The binder covers a surface of loops, helices and strands on a GNAT acetyltransferase domain-containing protein from Paenibacillus, where aromatic and aliphatic side chains lie among charged ones. All structures and binding effects described here are computed, not measured.

Target sequence: METVIRSIHESELDTFLEVLKEGARWIAANRIPMWNESDLTAHRLLDGLTINHFYAAYIDGEIAAVMILLEEDSFFWPEDQQNDALYLHKLCIRRKYSKTGLSGSMLAFATNVAQSRNKSYLKLDCASDRPPLRQFYEKHGFQLVREANTVYPTAFYRLKIKSYAEA

Starting minibinder, 85 residues: SLNQFLEAFKNFIKAVMGRASEDQAREMQEVADEVEEVLDNADRISEEERLRRLRRLQREFEKLLKKFGFSKLLRAFRFIFEFPP

The two are predicted to dock like this:
Amino acid sequence: METVIRSIHESELDTFLEVLKEGARWIAANRIPMWNESDLTAHRLLDGLTINHFYAAYIDGEIAAVMILLEEDSFFWPEDQQNDALYLHKLCIRRKYSKTGLSGSMLAFATNVAQSRNKSYLKLDCASDRPPLRQFYEKHGFQLVREANTVYPTAFYRLKIKSYAEA
Amino acid sequence: SLNQFLEAFKNFIKAVMGRASEDQAREMQEVADEVEEVLDNADRISEEERLRRLRRLQREFEKLLKKFGFSKLLRAFRFIFEFPP
């Protein structure tokens, strides 16, 4: 089994989006989905971003996971002004590849990207009422920074990135 | 739940209004008022109809964010409400 994690090319963006749509369908299995899939387009996703923010994992050439890594997140982290963090969004592991340790591999990759860009932190947010997800991040060394009601109860996490000089 | 999603949407609108001019905030308040109306009548409106109204209001608010040039807030809005978690 060969696993490759890398930034995607623009030609792969529709495949990237299909991973997110698949996850949405799974979440909404017994309910009317709140997301309109016709609105989940490459054009809207790229609005204000470049393709180099988008990452995917491939197992034996098949897409298995996606994530987005941003260098700013002024809505959730409005007091961050030091340009010292990478912000993880939309980490999604396809159900077919669940329980393969791929989520940990994606976090390790994100950590390496943050380190290569001389960032001090890898940061993220998640809903406060999802204990398995919170335990997953805490297991991987993320520390809770705060909880707040932004638009919903939200937990804010960060991971301190070690410099190459510390290795 | 759909009501928690609508409440989050209202909260987002209110947060953006605090960063906008009074004229911009007044336009956004109209959308917030319609979201509140859906919430206030949730026990009398089917889940399907509430979802239809939510989708319309999301498009209306997205248009306001575009109109006012709030590109970073538009991206945040899409990440929270239009792209699955």

Each variant is made from the working design, the best one so far. Target residues are marked as such; all others are the binder's.

## Variant 1

Problem: In helix 3, Leu51 rests on target Ile32 and Met34, and Arg55 hydrogen-bonds to the backbone of target Pro33. In helix 4, Lys72 touches target Glu72, and Phe79 meets target Ile68, His89 and Lys90. Would Leu51Met/Arg55Glu/Lys72Tyr/Phe79Leu be expected to raise or lower binding?

Solution: Lower it sharply, the prediction says, with no reliable bound arrangement. Shrinking residue 79 and reversing the charge at 55 may both contribute, but the mutations cannot be separated. The starting design stays.

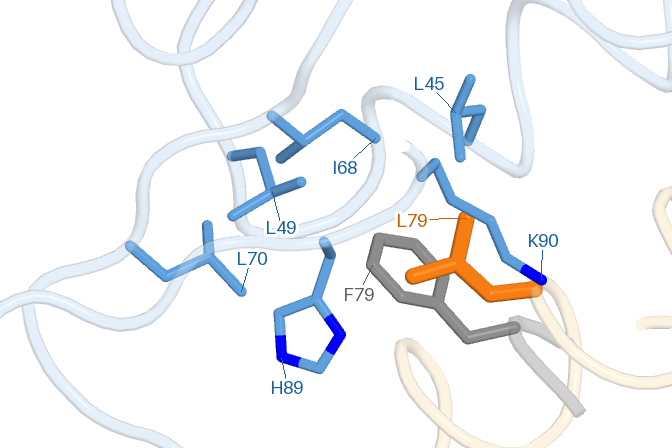
Phe79Leu beside target Leu45, Ile68, His89 and Lys90, with the old side chain gray, the new one orange and target residues blue. Only one of the repeated predictions is pictured each time, with dashes for its possible hydrogen bonds; the text follows the consensus of the predictions, so the two can differ.

## Variant 2

Problem: In helix 1, Phe12 lies against target Phe75 and Val151, while Arg19 grazes target Ser74 and Phe75. In helix 4, Phe79 meets target Ile68, His89 and Lys90, and Phe81 brushes target Trp35. Characterise the effect of Phe12Leu/Arg19Asn/Phe79Tyr/Phe81Trp.

Solution: Very unfavourable: predicted binding suffers, and the variant is dropped. The binder cannot be placed with confidence. Lost aromatic packing at 12, or a hydroxyl in greasy surroundings at 79, could be responsible.

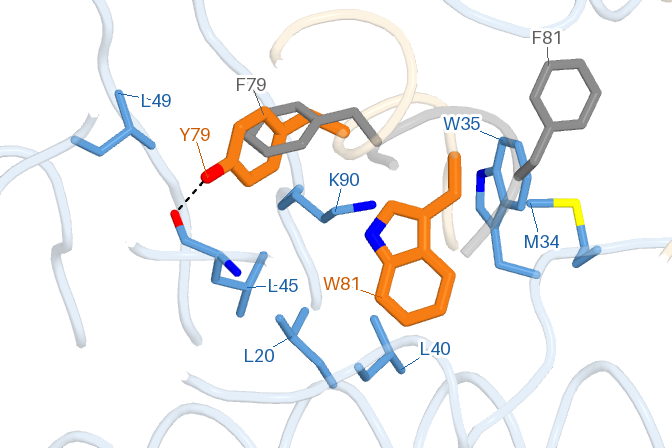
Phe79Tyr and Phe81Trp near target Trp35, Leu45, Leu49 and Lys90.

## Variant 3

Problem: Ala15 in helix 1 lightly touches target Phe75, as Phe81 does target Trp35. In helix 3, Glu47 has no stable partner, and Glu62 forms a salt bridge with target Arg44. Would switching to Ala15Thr/Glu47Asp/Glu62Met/Phe81Val improve the working design?

Solution: No, a large predicted setback, without a dependable model of the complex. Methionine cannot keep the salt bridge, which is one possible cause among several.

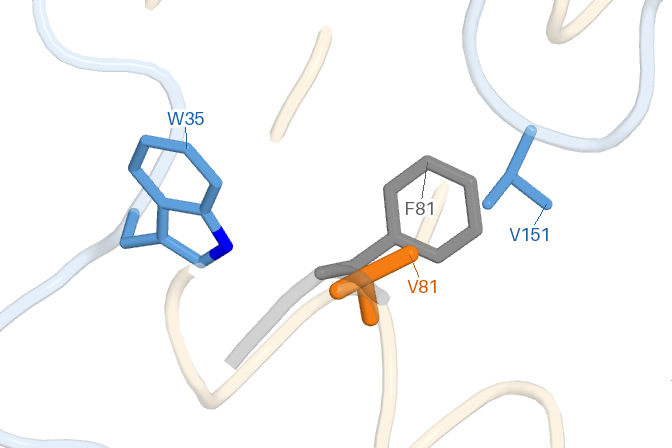
Phe81Val with target Trp35 and Val151.

## Variant 4

Problem: Pro84, in the C-terminal tail, nestles against target Leu20, Ala24, Trp35 and Leu40. Would Pro84Arg raise or lower binding?

Solution: Neither; predicted binding is about the same, and proline stays. Arginine only skims target Ala24, Trp35 and Lys90, but Phe83 gains contact with target Leu17, perhaps offsetting the lost packing.

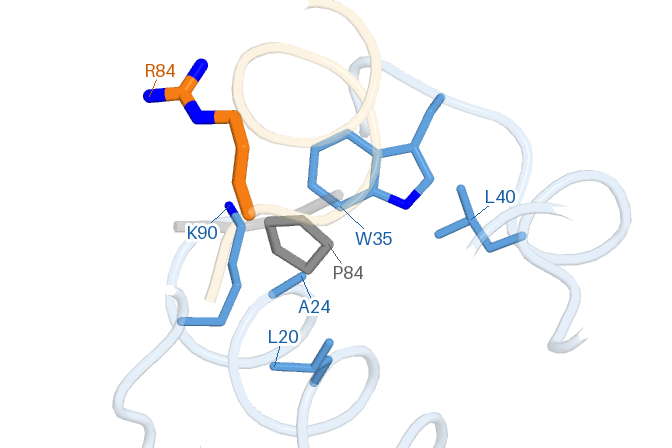
Pro84Arg among target Leu20, Ala24, Trp35, Leu40 and Lys90.

## Variant 5

Problem: Glu48 in helix 3 leans on target Ile32. Characterise the effect of Glu48Arg.

Solution: Neutral: modelled binding is essentially unaltered, so the mutation is not kept. Arg48 finds no lasting contact, while Arg19 gains hydrogen bonds to the backbone of target Ser74 and Phe75. A charged side chain against isoleucine probably offers little to lose.

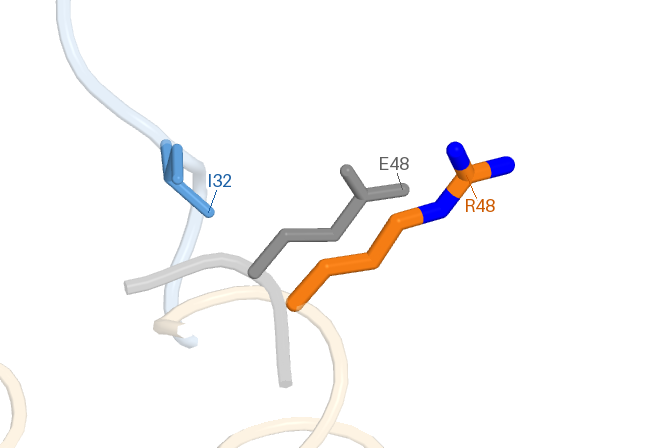
Glu48Arg near target Ile32.

## Variant 6

Problem: Glu47 has no regular contact, Leu51 covers target Ile32 and Met34, Glu62 pairs with target Arg44, and Leu73 in helix 4 touches target Phe75. Would Glu47Lys/Leu51His/Glu62Asn/Leu73His be an improvement?

Solution: No, a severe computed setback, and no trustworthy placement emerges. Making two hydrophobic contacts more polar while removing a salt bridge plausibly weakens several parts of the interface at once.

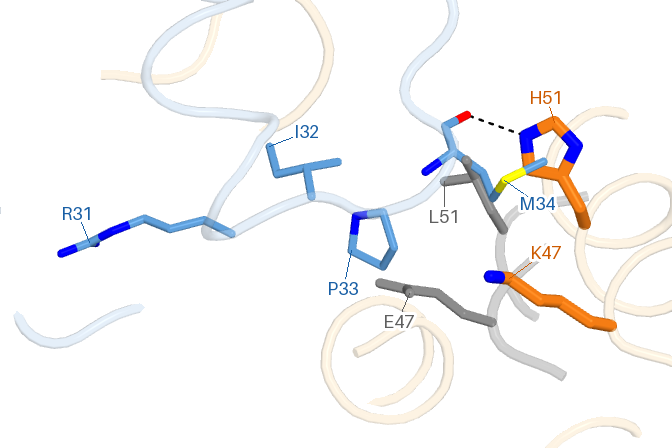
Leu51His and Glu47Lys with target Arg31, Ile32, Pro33 and Met34.

## Variant 7

Problem: Glu82 in helix 4 also forms a salt bridge with target Arg44. Would Glu82His raise or lower binding?

Solution: Neither; binding is expected to stay level, and glutamate remains. Histidine makes only glancing contact with target Asp39, Leu40 and Arg44. This bridge seems dispensable, perhaps because Glu62 pairs with the same arginine, or because contacts gained by Arg19 and Phe83 compensate.

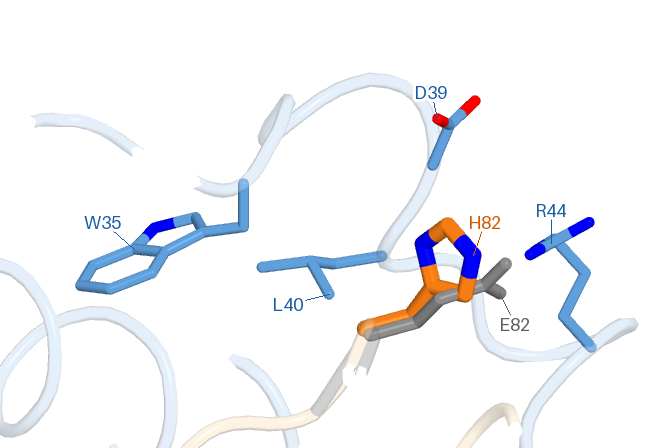
Glu82His beside target Trp35, Asp39, Leu40 and Arg44.

## Variant 8

Problem: Ala15 in helix 1 only just reaches target Phe75. Characterise the effect of Ala15Ile.

Solution: Favourable: predicted binding improves, and Ile15 enters the working design. It packs against target Phe75 and Thr150, probably filling space that alanine's methyl group leaves empty. Arg19 also gains hydrogen bonds to the backbone of target Ser74 and Phe75, but these appear in the neutral variants 5 and 7 too, so the added packing is the likelier cause.

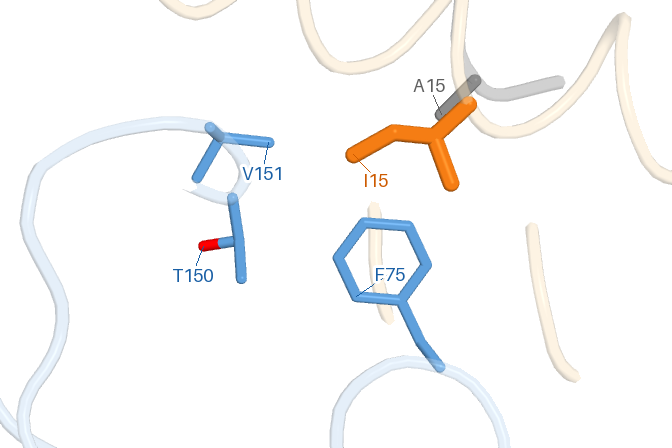
Ala15Ile with target Phe75, Thr150 and Val151.

## Variant 9

Problem: Phe12 contacts target Phe75 and Val151, and Glu62 pairs with target Arg44. In helix 4, Leu74 grazes target Asp47, while Arg75 lies along target Leu49 and Leu70 and bridges to target Glu72. Would adopting Phe12Pro/Glu62Phe/Leu74Ile/Arg75Ile improve the working design?

Solution: No, a major predicted setback that leaves the binder's position uncertain. Proline may disrupt helix 1, and neither salt bridge can survive, though no single mutation can be blamed.

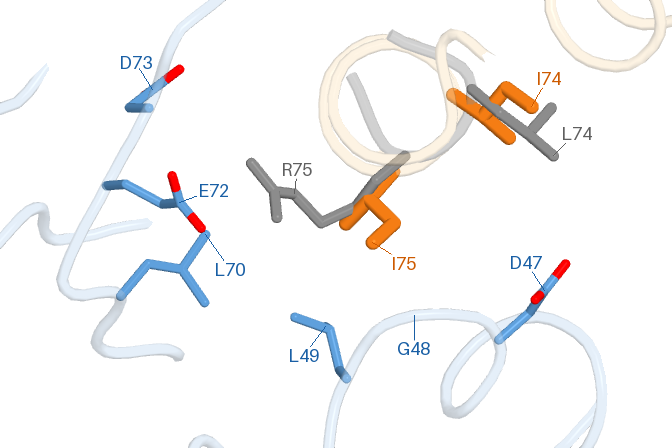
Arg75Ile and Leu74Ile near target Asp47, Leu49, Leu70 and Glu72.

## Variant 10

Problem: The binder's Lys72 sits against target Glu72. Would Lys72Glu raise or lower binding?

Solution: Neither; computed binding hardly moves, and lysine stays. The new glutamate lies near a like charge but hydrogen-bonds to target Ser74, while Arg75 shifts its salt bridge from target Glu72 to target Asp73. The new bonds may balance the repulsion.

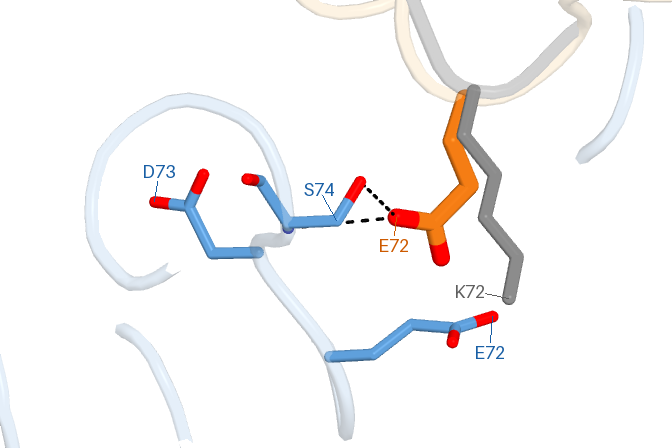
Lys72Glu beside target Glu72, Asp73 and Ser74.

## Variant 11

Problem: In helix 1, Phe5 touches target Met34, and Ala8 touches target Val151. Phe79 meets target Ile68, His89 and Lys90, and Pro84 rests on target Ala24, Trp35 and Leu40. Characterise the effect of Phe5His/Ala8Tyr/Phe79Trp/Pro84Gly.

Solution: Favourable: modelled binding improves, and all four mutations are carried forward. Trp79 keeps the old contacts, reaches target Leu45, Leu49 and Leu70, and hydrogen-bonds to the backbone of target Leu45. Tyr8 adds target Tyr152, and His5 still touches target Met34. Gly84 makes a backbone hydrogen bond to target Lys90 as Phe83 loses one.

Tryptophan's larger ring and NH donor appear to suit this pocket. However, like leucine and tyrosine earlier, it arrives with other mutations, so its share of the outcome is unknown.

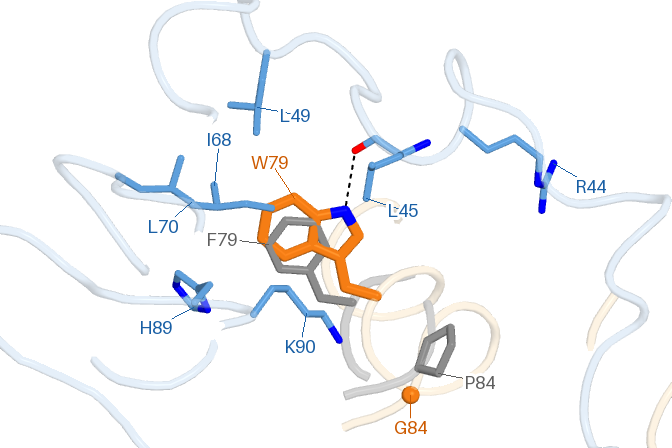
Phe79Trp and Pro84Gly with target Leu45, Leu49, Ile68, Leu70, His89 and Lys90.

## Variant 12

Problem: Arg19 now hydrogen-bonds to the backbone of target Ser74 and Phe75 and lies against target Phe75 and Pro78. Would Arg19Gly improve the working design?

Solution: No, a predicted setback, so arginine stays. Glycine makes no consistent contact with the target. The cost probably comes from releasing this target loop, and glycine may also loosen helix 1.

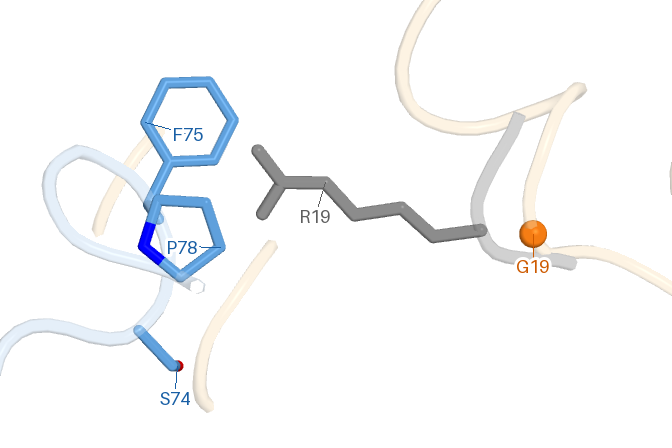
Arg19Gly near target Ser74, Phe75 and Pro78.

## Variant 13

Problem: Gln58 in helix 3 has no persistent contact with the target. Would Gln58Leu raise or lower binding?

Solution: Neither; expected binding is much the same, and the mutation is left behind. Leucine meets target Trp35, as does Arg59, and Leu54 reaches target Met34, while Arg19 leaves target Pro78. The contacts do not explain why the extra packing brings no gain.

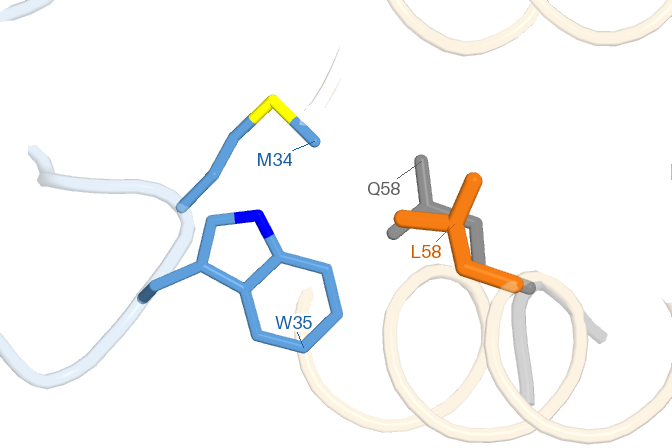
Gln58Leu with target Met34 and Trp35.

## Variant 14

Problem: Leu51 touches target Ile32, and Arg75 bridges to target Glu72. In helix 4, Ile80 contacts target Phe75, Phe76 and Val151, and Phe83 sits among target Leu17, Leu40, Arg44 and Leu45. Characterise the effect of Leu51Phe/Arg75Lys/Ile80Val/Phe83Pro.

Solution: Strongly unfavourable: predicted binding suffers, and the variant is discarded. Phe51 adds target Met34 and Trp35, but Lys75 lacks the salt bridge, Val80 loses target Phe75, and Pro83 reaches only target Ala24. Trp79 also loses its hydrogen bond to target Leu45. Together, the shorter side chains and the proline probably unseat helix 4.

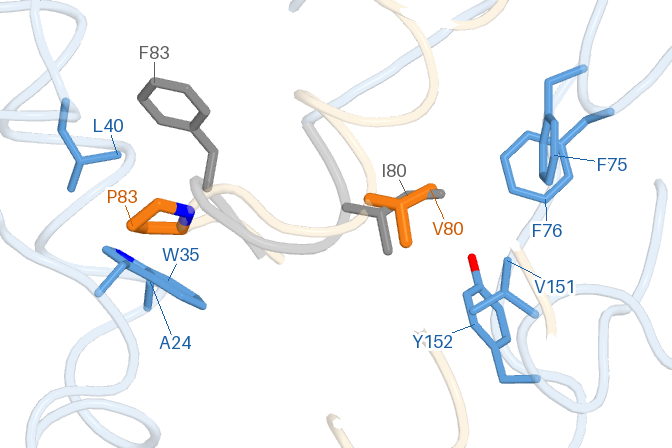
Phe83Pro and Ile80Val among target Ala24, Leu40, Phe75, Phe76 and Val151.

## Variant 15

Problem: Ser71 in helix 4 has no steady partner on the target. Would Ser71Lys be an improvement?

Solution: No, it is predicted to be a lateral change, and serine stays. Lysine finds no partner either, presumably because this position lies outside the interface.

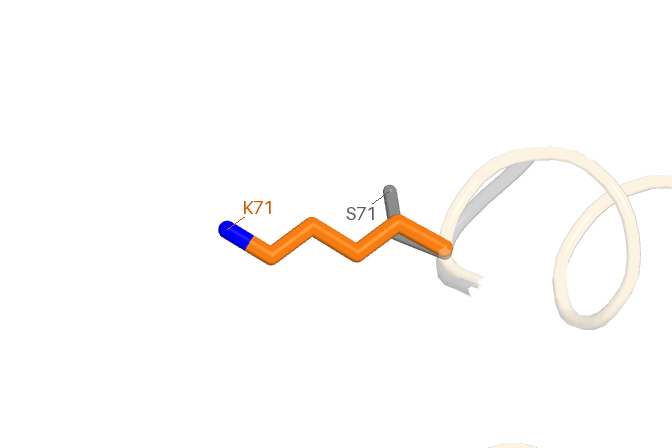
Ser71Lys, with no target residue close enough to draw.

## Variant 16

Problem: Leu2, at the start of helix 1, touches target Met34. Would Leu2Ile raise or lower binding?

Solution: Neither; computed binding is roughly unchanged, and leucine stays. Isoleucine loses the contact, suggesting that it contributes little.

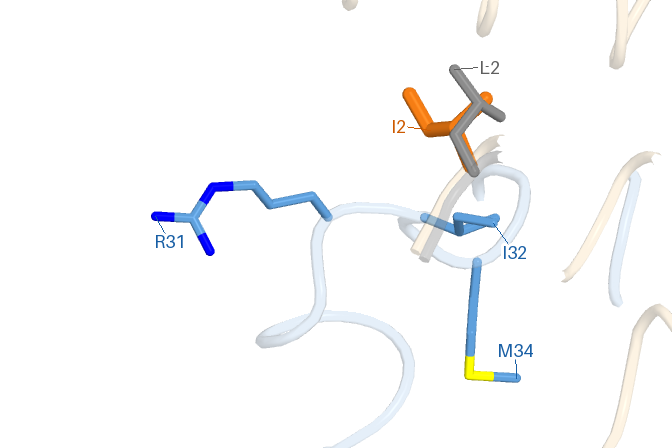
Leu2Ile near target Arg31, Ile32 and Met34.

## What the target wants

The best design overall is variant 11, which carries Phe5His/Ala8Tyr/Ala15Ile/Phe79Trp/Pro84Gly and is predicted to bind better than the start.

Final sequence: SLNQHLEYFKNFIKIVMGRASEDQAREMQEVADEVEEVLDNADRISEEERLRRLRRLQREFEKLLKKFGFSKLLRAFRWIFEFGP

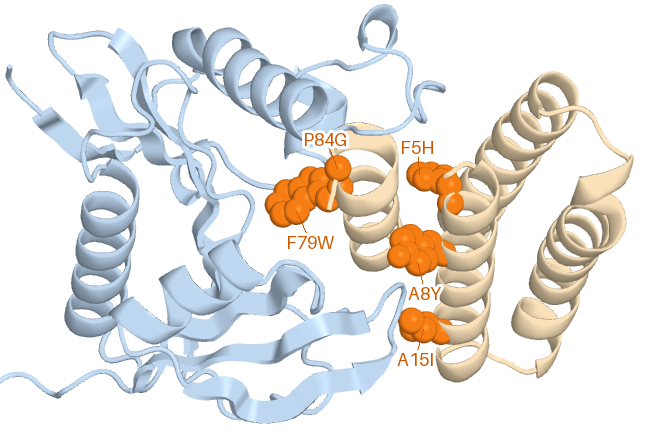
The final complex, with the target pale blue, the binder pale orange and side chains that differ from the start as orange spheres.

The predictions favour ample hydrophobic packing from helices 1 and 4. In helix 1, single mutations support a larger nonpolar side chain at 15, against target Phe75 and Thr150, and arginine at 19 to bond with the target backbone. Support for the rest comes from combined mutations: aromatics at 8 and 12 beside target Val151, tryptophan at 79 in the leucine-lined pocket, isoleucine at 80 against target Phe75 and Phe76, and phenylalanine at 83 by target Leu40 and Leu45.

They also favour keeping Leu51, Glu62 and Arg75, since every variant that changes one fares far worse, although none is tested alone. Positions 2, 48, 58, 71, 72, 82 and 84 each tolerate the single mutation tried, without predicted gain. The changes to avoid are glycine at 19 and, less certainly, proline in the contacting helices or several smaller or more polar replacements at packed positions.